# Pairing a minibinder with a strand of a DUF7007 protein

The surface covered by the binder is an exposed β-strand and its surroundings on a DUF7007 domain-containing protein from Hyphomicrobiales. The strand offers backbone groups for hydrogen bonding and a mixture of nonpolar and basic side chains.

Target sequence: MSAQLIYDLAPLGSVIRYCDGTPRPPERHRKKLSAWESANGGGRLIRKTPARQTAQYSSPAQFTLHEGDYGSGGVIVLRVHKRFSVDCGLNFAVTSRPAPSSVRVFDRAGEGAELVYLAASRQDAEVWLQSHRYPNAVLEPVSADTVAADVVEGRAVHPHLRSVDGFYEEDCCWAAVAQAFPDLFTDFEKRCAEETIRRWYPDVWPRSLTCTPRRLREVAS

Starting binder, 64 residues: GVNVYWDNGDLVVTFYDPDTNLEVIPKLPGVKRSAIKSDEDAIELAREVVKKYYPKLDVDRLLQ

Predicted complex (target, then binder):
Amino acid sequence: MSAQLIYDLAPLGSVIRYCDGTPRPPERHRKKLSAWESANGGGRLIRKTPARQTAQYSSPAQFTLHEGDYGSGGVIVLRVHKRFSVDCGLNFAVTSRPAPSSVRVFDRAGEGAELVYLAASRQDAEVWLQSHRYPNAVLEPVSADTVAADVVEGRAVHPHLRSVDGFYEEDCCWAAVAQAFPDLFTDFEKRCAEETIRRWYPDVWPRSLTCTPRRLREVAS
Amino acid sequence: GVNVYWDNGDLVVTFYDPDTNLEVIPKLPGVKRSAIKSDEDAIELAREVVKKYYPKLDVDRLLQ
Repeated sequence: MSAQLIYDLAPLGSVIRYCDGTPRPPERHRKKLSAWESANGGGRLIRKTPARQTAQYSSPAQFTLHEGDYGSGGVIVLRVHKRFSVDCGLNFAVTSRPAPSSVRVFDRAGEGAELVYLAASRQDAEVWLQSHRYPNAVLEPVSADTVAADVVEGRAVHPHLRSVDGFYEEDCCWAAVAQAFPDLFTDFEKRCAEETIRRWYPDVWPRSLTCTPRRLREVAS
Repeated sequence: GVNVYWDNGDLVVTFYDPDTNLEVIPKLPGVKRSAIKSDEDAIELAREVVKKYYPKLDVDRLLQ
């Protein structure tokens, strides 16, 4: 998929791979392998920088992958990032995305924020912050509705209440997004999405599916 | 390019390689402000960190 689609559709905290379509050089060719790795690698999506246009210059939108941490004694003293313009000619894939129960830890509030940790829970995030100095950190829970809104660029829709089945509206929106944008989802997630649509939209199974964000009350029938 | 700043008491130096869009970002905890009299002092400390932990970046090329 294109760099523009990663910028538009991949949620922060996703694991992204990139390649130029060329074969990996033999390990004995160390300089050639190192050059190849500059266009064939991966990392976690930690930042999206919008395009900027001023009277004096313009820059394209960009996204940043975190590719490694380095240090000793459990202290990180060096981080490695890679920036990609949305007009980058590489091929991209989403290999995983944040689970709905996880929590994003940003270094600060606002559009300049960088994801510094993807926690399994709020408690994990709070424990992590006891040993990592981010005094302005902001915690953002990942929800299924928030992930769906991030993917389709629709408004974020938080369920006010769960229906009796709880996952029906959330699973429906999520399933429609997974069918429309399969490159953003794992094979397991895509199988779950297919089963969800088949269960709740049996009349549309042989046809193209569309999903609109749902309020809880729409599920009552 | 090279950028030097203080992030919450830690000295941070960012090395950006425009040829590969790579950012290598040393963070130097425990360095006192009084020990850093110029950006050149900060860059020298950060250069040693890059040479130790990420030697595949030719950081000296970026400093020319």

All structures and binding changes described here are computed, and none is measured.

The binder's third strand initially runs antiparallel to the target strand, with binder N21, E23, I25 and K27 bonded through the backbone to target R83, H81, R79 and V77, respectively. Binder Y53 and Y54 lie against a neighboring patch that includes target Y70, G71 and L78. Every edit is made in the binder, and each variant is built from and compared with the current lead, the best design so far.

## The paired strands and their neighbors

The first variant combines D10N and L22K. D10, in the second strand, forms a salt bridge with target R133, while L22, in the third, rests against target V80. The variant is predicted to underperform the starting design by a wide margin. No reliable pose emerges. Losing a charge pair and putting lysine at a nonpolar contact are both plausible costs.

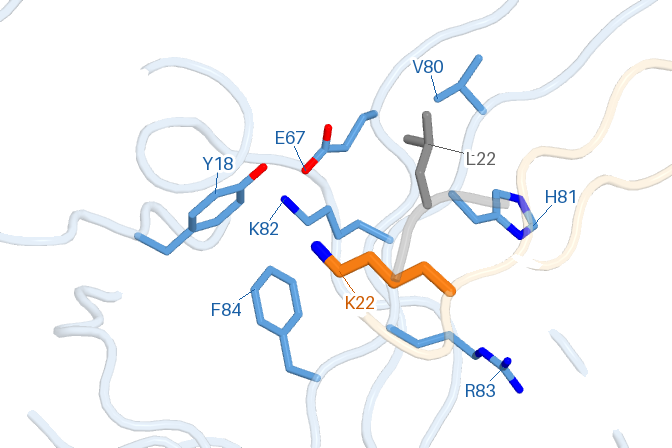
L22K laid onto the earlier pose near target V80, K82 and F84, with the old side chain gray, the new one orange and target residues blue. Dashes in these pictures mark polar contacts in a single prediction; the discussion ignores those that don't recur across predictions.

Next come E23F and Y54W. Besides its backbone bond, E23 touches target H81 and forms a salt bridge with R83. Y54, in the loop after the helix, contacts target Y70, L78 and V80. The pair is likely a large setback for binding. The binder cannot be placed with confidence. Phenylalanine cannot supply the salt bridge, and tryptophan may be too bulky for the tyrosine's site.

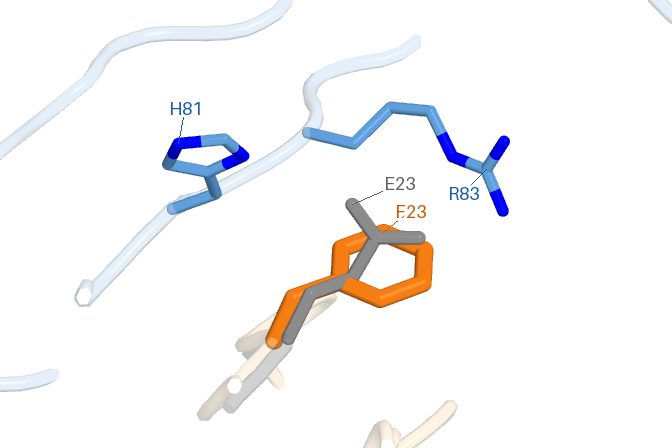
E23F beside target H81 and R83.

G9W alters a loop glycine with no steady target contact, and I25Y replaces a strand residue that lies against target H81. Applied to the current lead, these edits are predicted to strongly disfavor binding. W9 only grazes target R133, Y25 keeps the isoleucine's contacts, and binder L22 loses target V80. The added rings find little new to hold, although the contacts alone do not explain so large a decline.

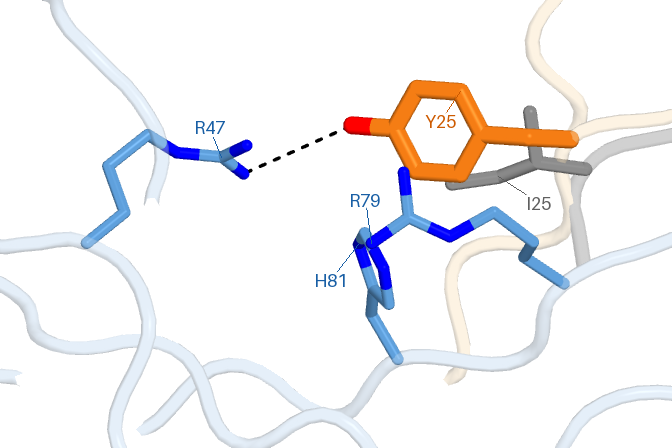
I25Y with target R47, R79 and H81.

I25V shortens the side chain next to target H81, while Y54K replaces the ring against target Y70, L78 and V80. On this prediction, the edits would make binding much weaker. There is no dependable pose to inspect. Valine is a modest change, so the charge introduced at a largely nonpolar patch is the more obvious suspect, but the two are not tested apart.

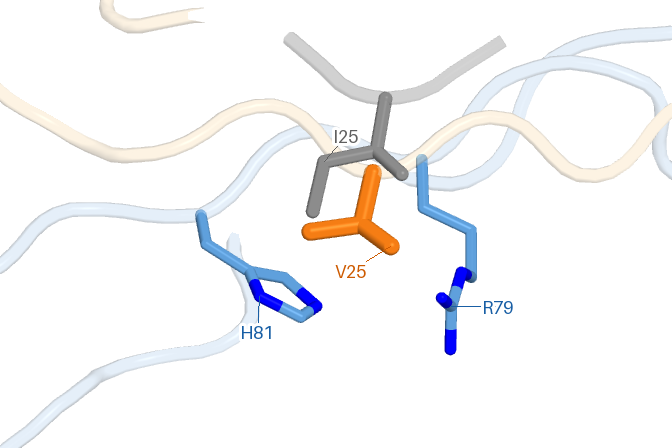
I25V laid onto the earlier pose beside target R79 and H81.

## The tyrosine patch

P26Q changes a third-strand proline that brushes target V77 and L78. Its partner edit, Y53M, replaces a helix residue that contacts target G71 and V77 and hydrogen-bonds to S72. This variant is predicted to underperform the current lead. Q26 reaches target L78 and M53 touches Y70 and G71, but the S72 bond disappears, as does the contact of binder N8 with target P135. A flexible methionine may be a poor substitute for a flat ring with a polar tip.

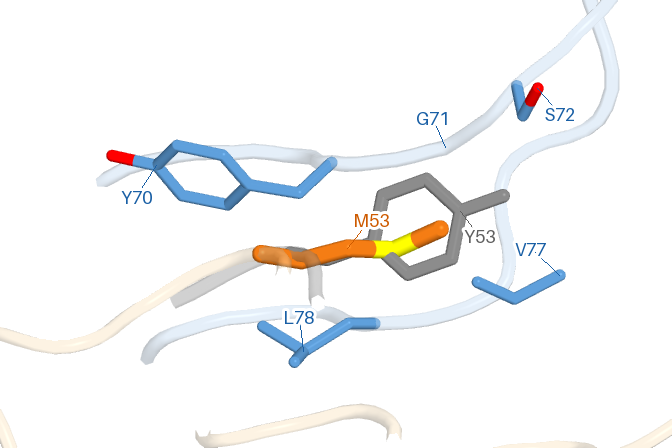
Y53M among target Y70, G71, S72, V77 and L78.

S38D changes a binder loop residue with no steady target contact, and Y53D again replaces the ring beside target G71, S72 and V77. The combination is likely a setback for binding. D38 stays clear of the target, and D53 retains only G71. Aspartate is probably too short and too polar to cover the same surface.

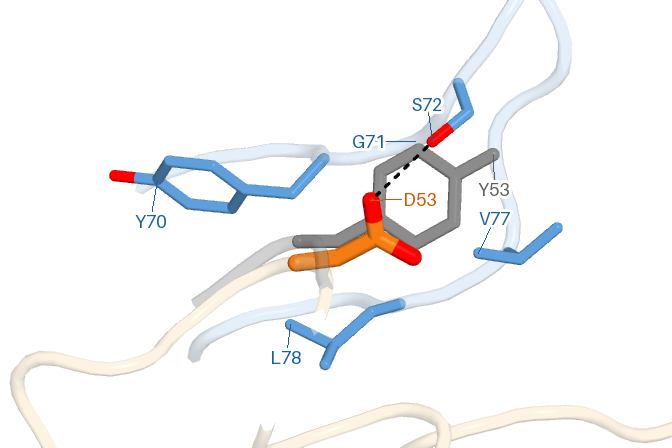
Y53D with target Y70, G71, S72, V77 and L78.

P26L enlarges the residue skirting target V77 and L78, and Y53E puts a longer acid in place of the tyrosine bonded to target S72. Together they are expected to disfavor binding heavily. The complex has no well-defined arrangement. A carboxylate may suit this patch poorly at either length, and leucine could add crowding.

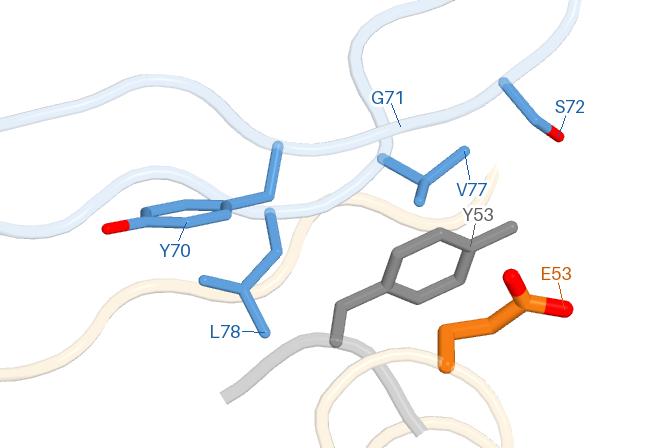
Y53E laid onto the earlier pose near target Y70, G71, S72, V77 and L78.

D10A removes the acid paired with target R133, and Y54R replaces the ring touching target Y70, L78 and V80. On this prediction, binding would be far weaker. Again the binder's position is uncertain. Like lysine, arginine brings a charge that is presumably costly to shield from water here, though the missing acid may contribute.

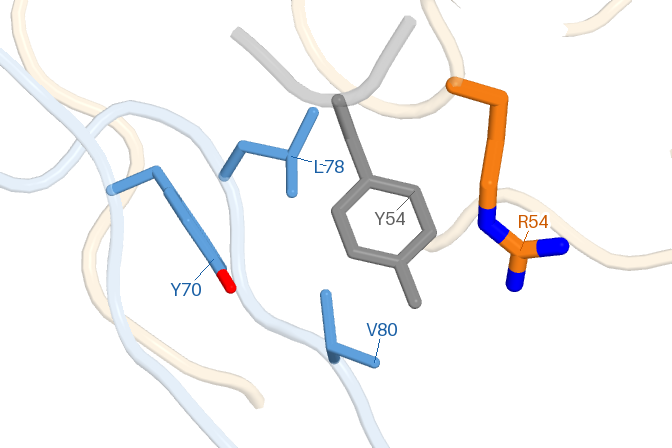
Y54R laid onto the earlier pose beside target Y70, L78 and V80.

## Along the strand from V77 to R83

P26A replaces the proline lightly touching target V77 and L78, while K27R changes the residue whose backbone bonds to V77. The variant is predicted to outperform the current lead and takes its place, so both edits carry forward. A26 and R27 keep much the same contacts. Binder Y53 settles against target S72, while E23 loses its salt bridge and Y54 loses target L78. These changes do not clearly explain the gain. Alanine may fit a strand better than the constrained proline does, but its effect cannot be separated from that of arginine.

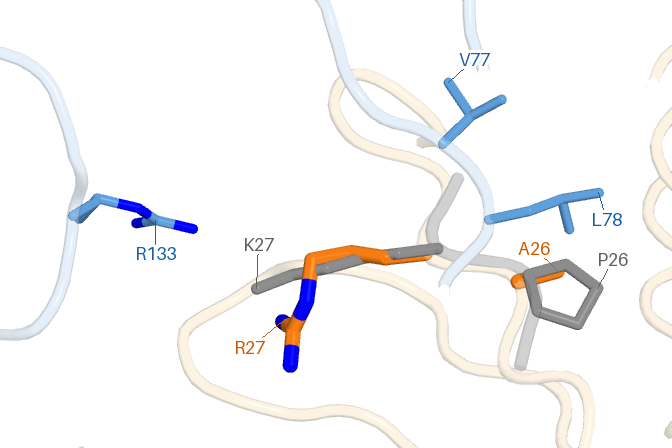
K27R and P26A with target V77, L78 and R133.

E23Y replaces the glutamate against target H81, and A26H enlarges the alanine near target V77 and L78. This is likely a major setback for binding. No trustworthy pose results. Both aromatic replacements at position 23 now belong to variants with this problem, hinting that a ring is unwelcome there, although histidine may also crowd position 26.

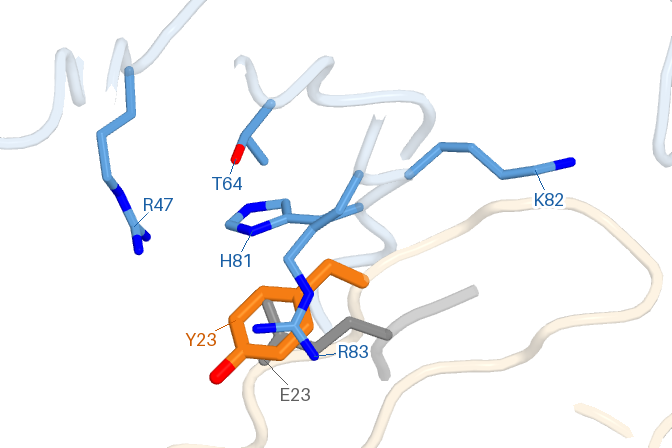
E23Y laid onto the earlier pose among target R47, T64, H81, K82 and R83.

D10A, which removes the partner of target R133, is now paired with Y16R, which replaces a second-strand ring lying against target R83. Applied to the current lead, the edits are predicted to disfavor binding. A10 has no steady contact, and R16 sits close to the like charge of R83. Binder E23 regains its salt bridge, but Y53 loses target L78. Repulsion and the loss of the R133 pairing offer a reasonable explanation.

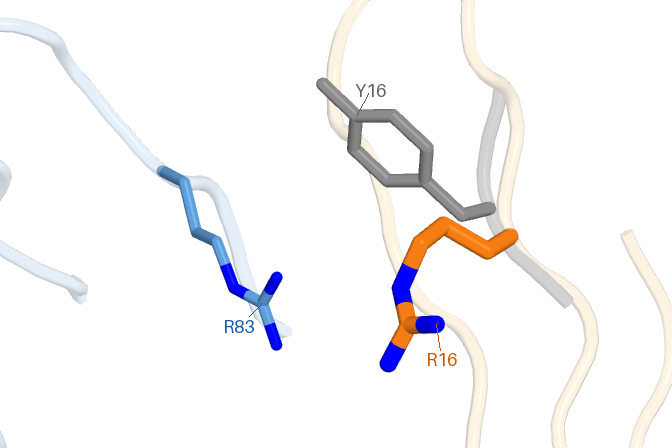
Y16R beside target R83.

Y16F takes only the hydroxyl from the ring against target R83, and D19E lengthens a loop acid with no steady contact. On this prediction, binding would be about the same, and the current lead stays. F16 still touches R83, which also gains a contact with binder N21 and a salt bridge with E23. E19 remains unengaged. The hydroxyl at position 16 appears dispensable.

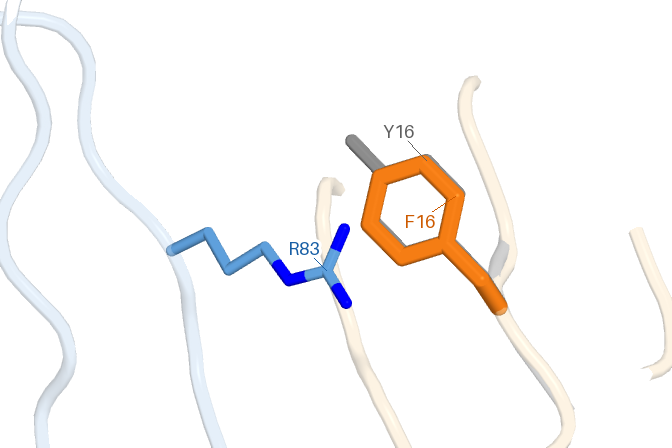
Y16F beside target R83.

R27Y changes the residue backbone-bonded to target V77, while Y53V shrinks the side chain now covering target G71, S72, V77 and L78. The variant is predicted to underperform the current lead. Y27 keeps the backbone bond and adds contact with target R79, and the E23 salt bridge returns. V53, however, reaches only Y70 and L78, while binder L22 loses target V80 and V49 loses V77. Nonpolar character alone seems insufficient to replace the tyrosine's reach and hydrogen bond.

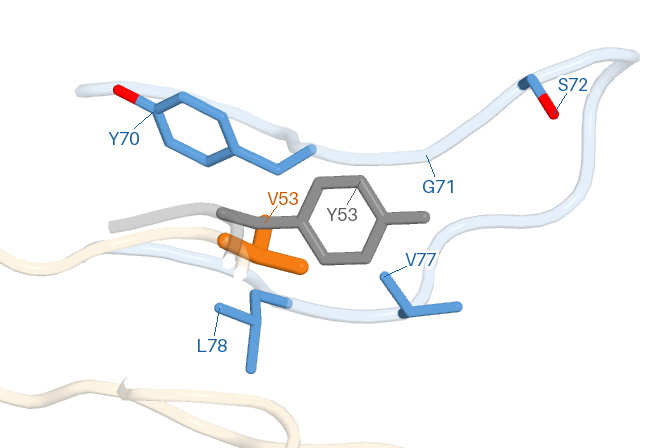
Y53V among target Y70, G71, S72, V77 and L78.

## The strand ends and flanking loops

L22I changes the branching of the side chain against target V80, and P29M replaces a third-strand proline with no steady contact. The pair is likely an improvement in binding, and both edits enter the current lead.

The pose shifts, moving the strand pairing by two residues. Binder E23 now bonds to the backbone of target R83 in place of N21 and forms a salt bridge with it, while I25 pairs with H81 and R27 with R79. I22 meets target K82, F84 and L90. M29 lies against target I76 and R79 and makes a backbone bond with V77. Binder N8 and Y16 give up their contacts with target P135 and R83.

Isoleucine generally favors strands, and methionine supplies both a nonpolar side chain and the backbone NH that proline lacks. Either could encourage the new alignment.

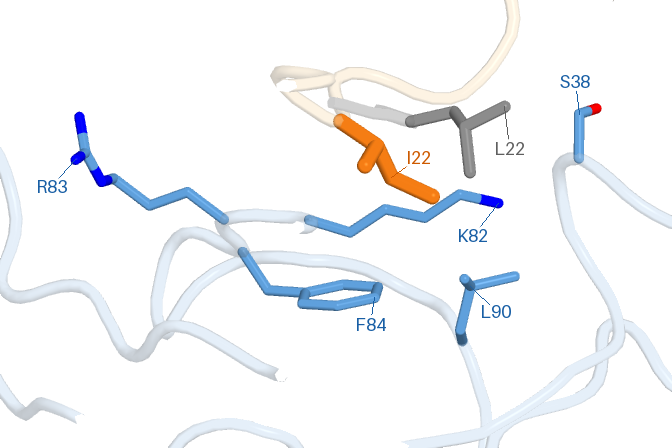
L22I, with the old binder laid onto the new pose, near target S38, K82, R83, F84 and L90.

T20Q lengthens a loop residue resting against target S38, and A26R replaces the alanine that now grazes target L78 and R79. Applied to the current lead, they are expected to sharply disfavor binding. The pose shifts again, leaving Q20 only faint contacts with target S38, A39 and C88. Binder R26 and L28 touch target L78, but Y53 loses G71 and Y54 loses the hydrogen bond it has acquired to E67. The larger side chains may be displacing the tyrosines.

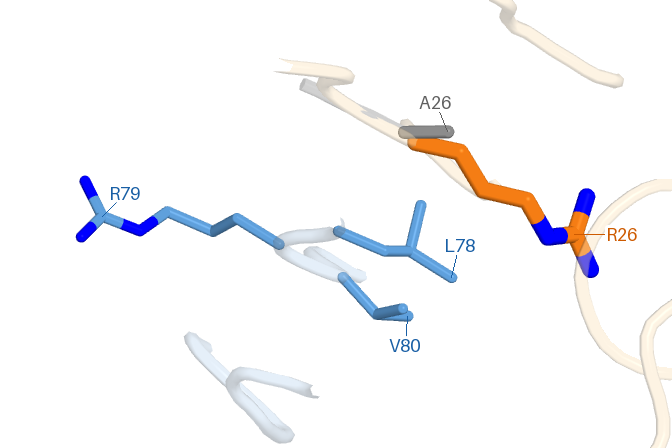
A26R beside target L78, R79 and V80.

I22K introduces a charge against target K82, F84 and L90. Y54F removes the hydroxyl from the residue that bonds to target E67 and touches Y70 and V80. On this prediction, binding would be much weaker. The binder adopts a different pose, with K22 against target V80 and F54 against Y70, G71, S72, I76 and L78. Lysine probably fits poorly beside K82 and its nonpolar neighbors, and phenylalanine cannot make the E67 bond, so either edit could be responsible.

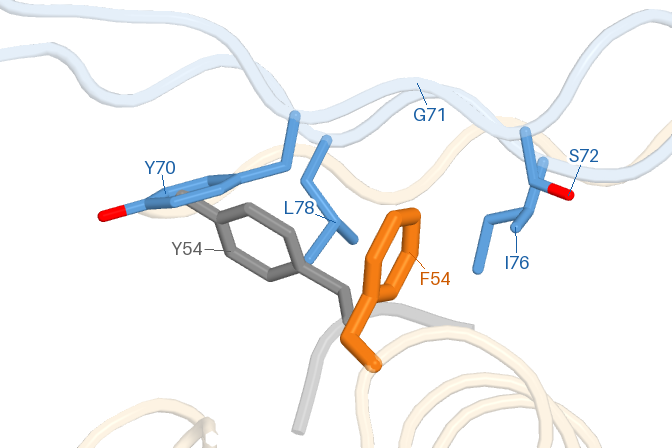
Y54F, with the old binder laid onto the new pose, near target Y70, G71, S72, I76 and L78.

Y54I replaces the tyrosine bonded to target E67, while K56N shortens a loop residue that touches target E37 and bonds through its backbone to S34. The variant is predicted to underperform the current lead. I54 contacts target Y70, L78 and V80 but not E67, and N56 keeps S34 but loses E37. Nonpolar contact apparently does not make up for releasing the two glutamates.

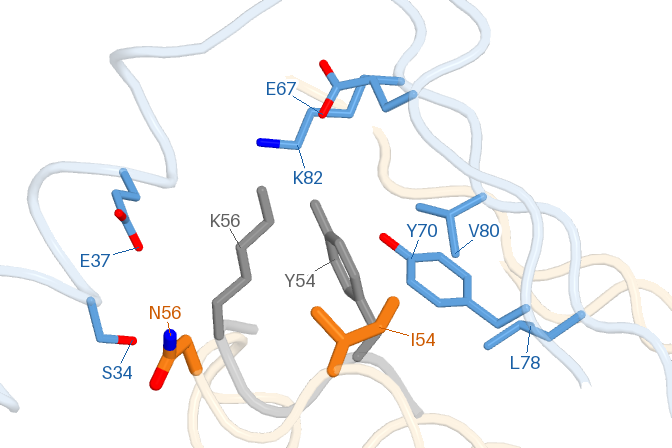
Y54I and K56N with target S34, E37, E67, Y70, L78, V80 and K82.

## What the target asks of a binder

The best design carries L22I, P26A, K27R and P29M. It has a confidently modelled interface and is predicted to bind far better than the starting design.

Final binder: GVNVYWDNGDLVVTFYDPDTNIEVIARLMGVKRSAIKSDEDAIELAREVVKKYYPKLDVDRLLQ

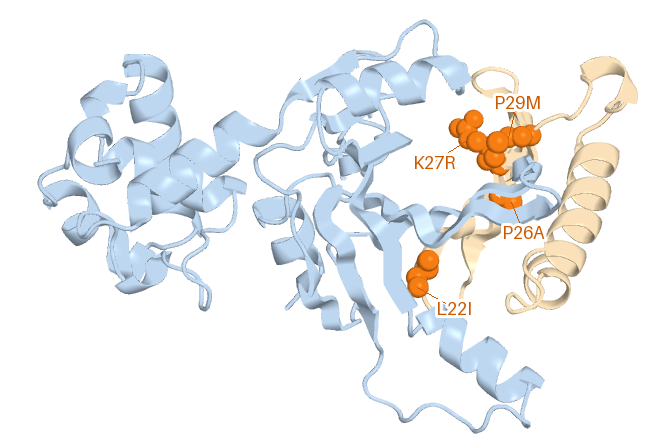
The final complex, with the target pale blue, the binder pale orange and the side chains that differ from the start shown as orange spheres.

The predictions favor a continuous binder strand in which positions 23, 25, 27 and 29 pair with target R83, H81, R79 and V77. They favor nonpolar side chains at its ends, with isoleucine at 22 toward target F84 and L90 and methionine at 29 toward I76. Between them, the preferred pattern is an acid at 23 for target R83, isoleucine at 25 against H81, a small residue at 26 and arginine at 27 along R79.

Beside the strand, the predictions favor valines at 49 and 50 against target L78, tyrosine at 53 over Y70, G71 and V77, and tyrosine at 54 for both nonpolar contact and the bond to E67. Lysine at 56 adds contact with target E37.

Because the edits come in pairs, individual preferences remain inferences. With that limit, the predictions argue against lysine at 22, rings at 23, large side chains at 26, and replacing either tyrosine at 53 or 54, especially with a charged residue.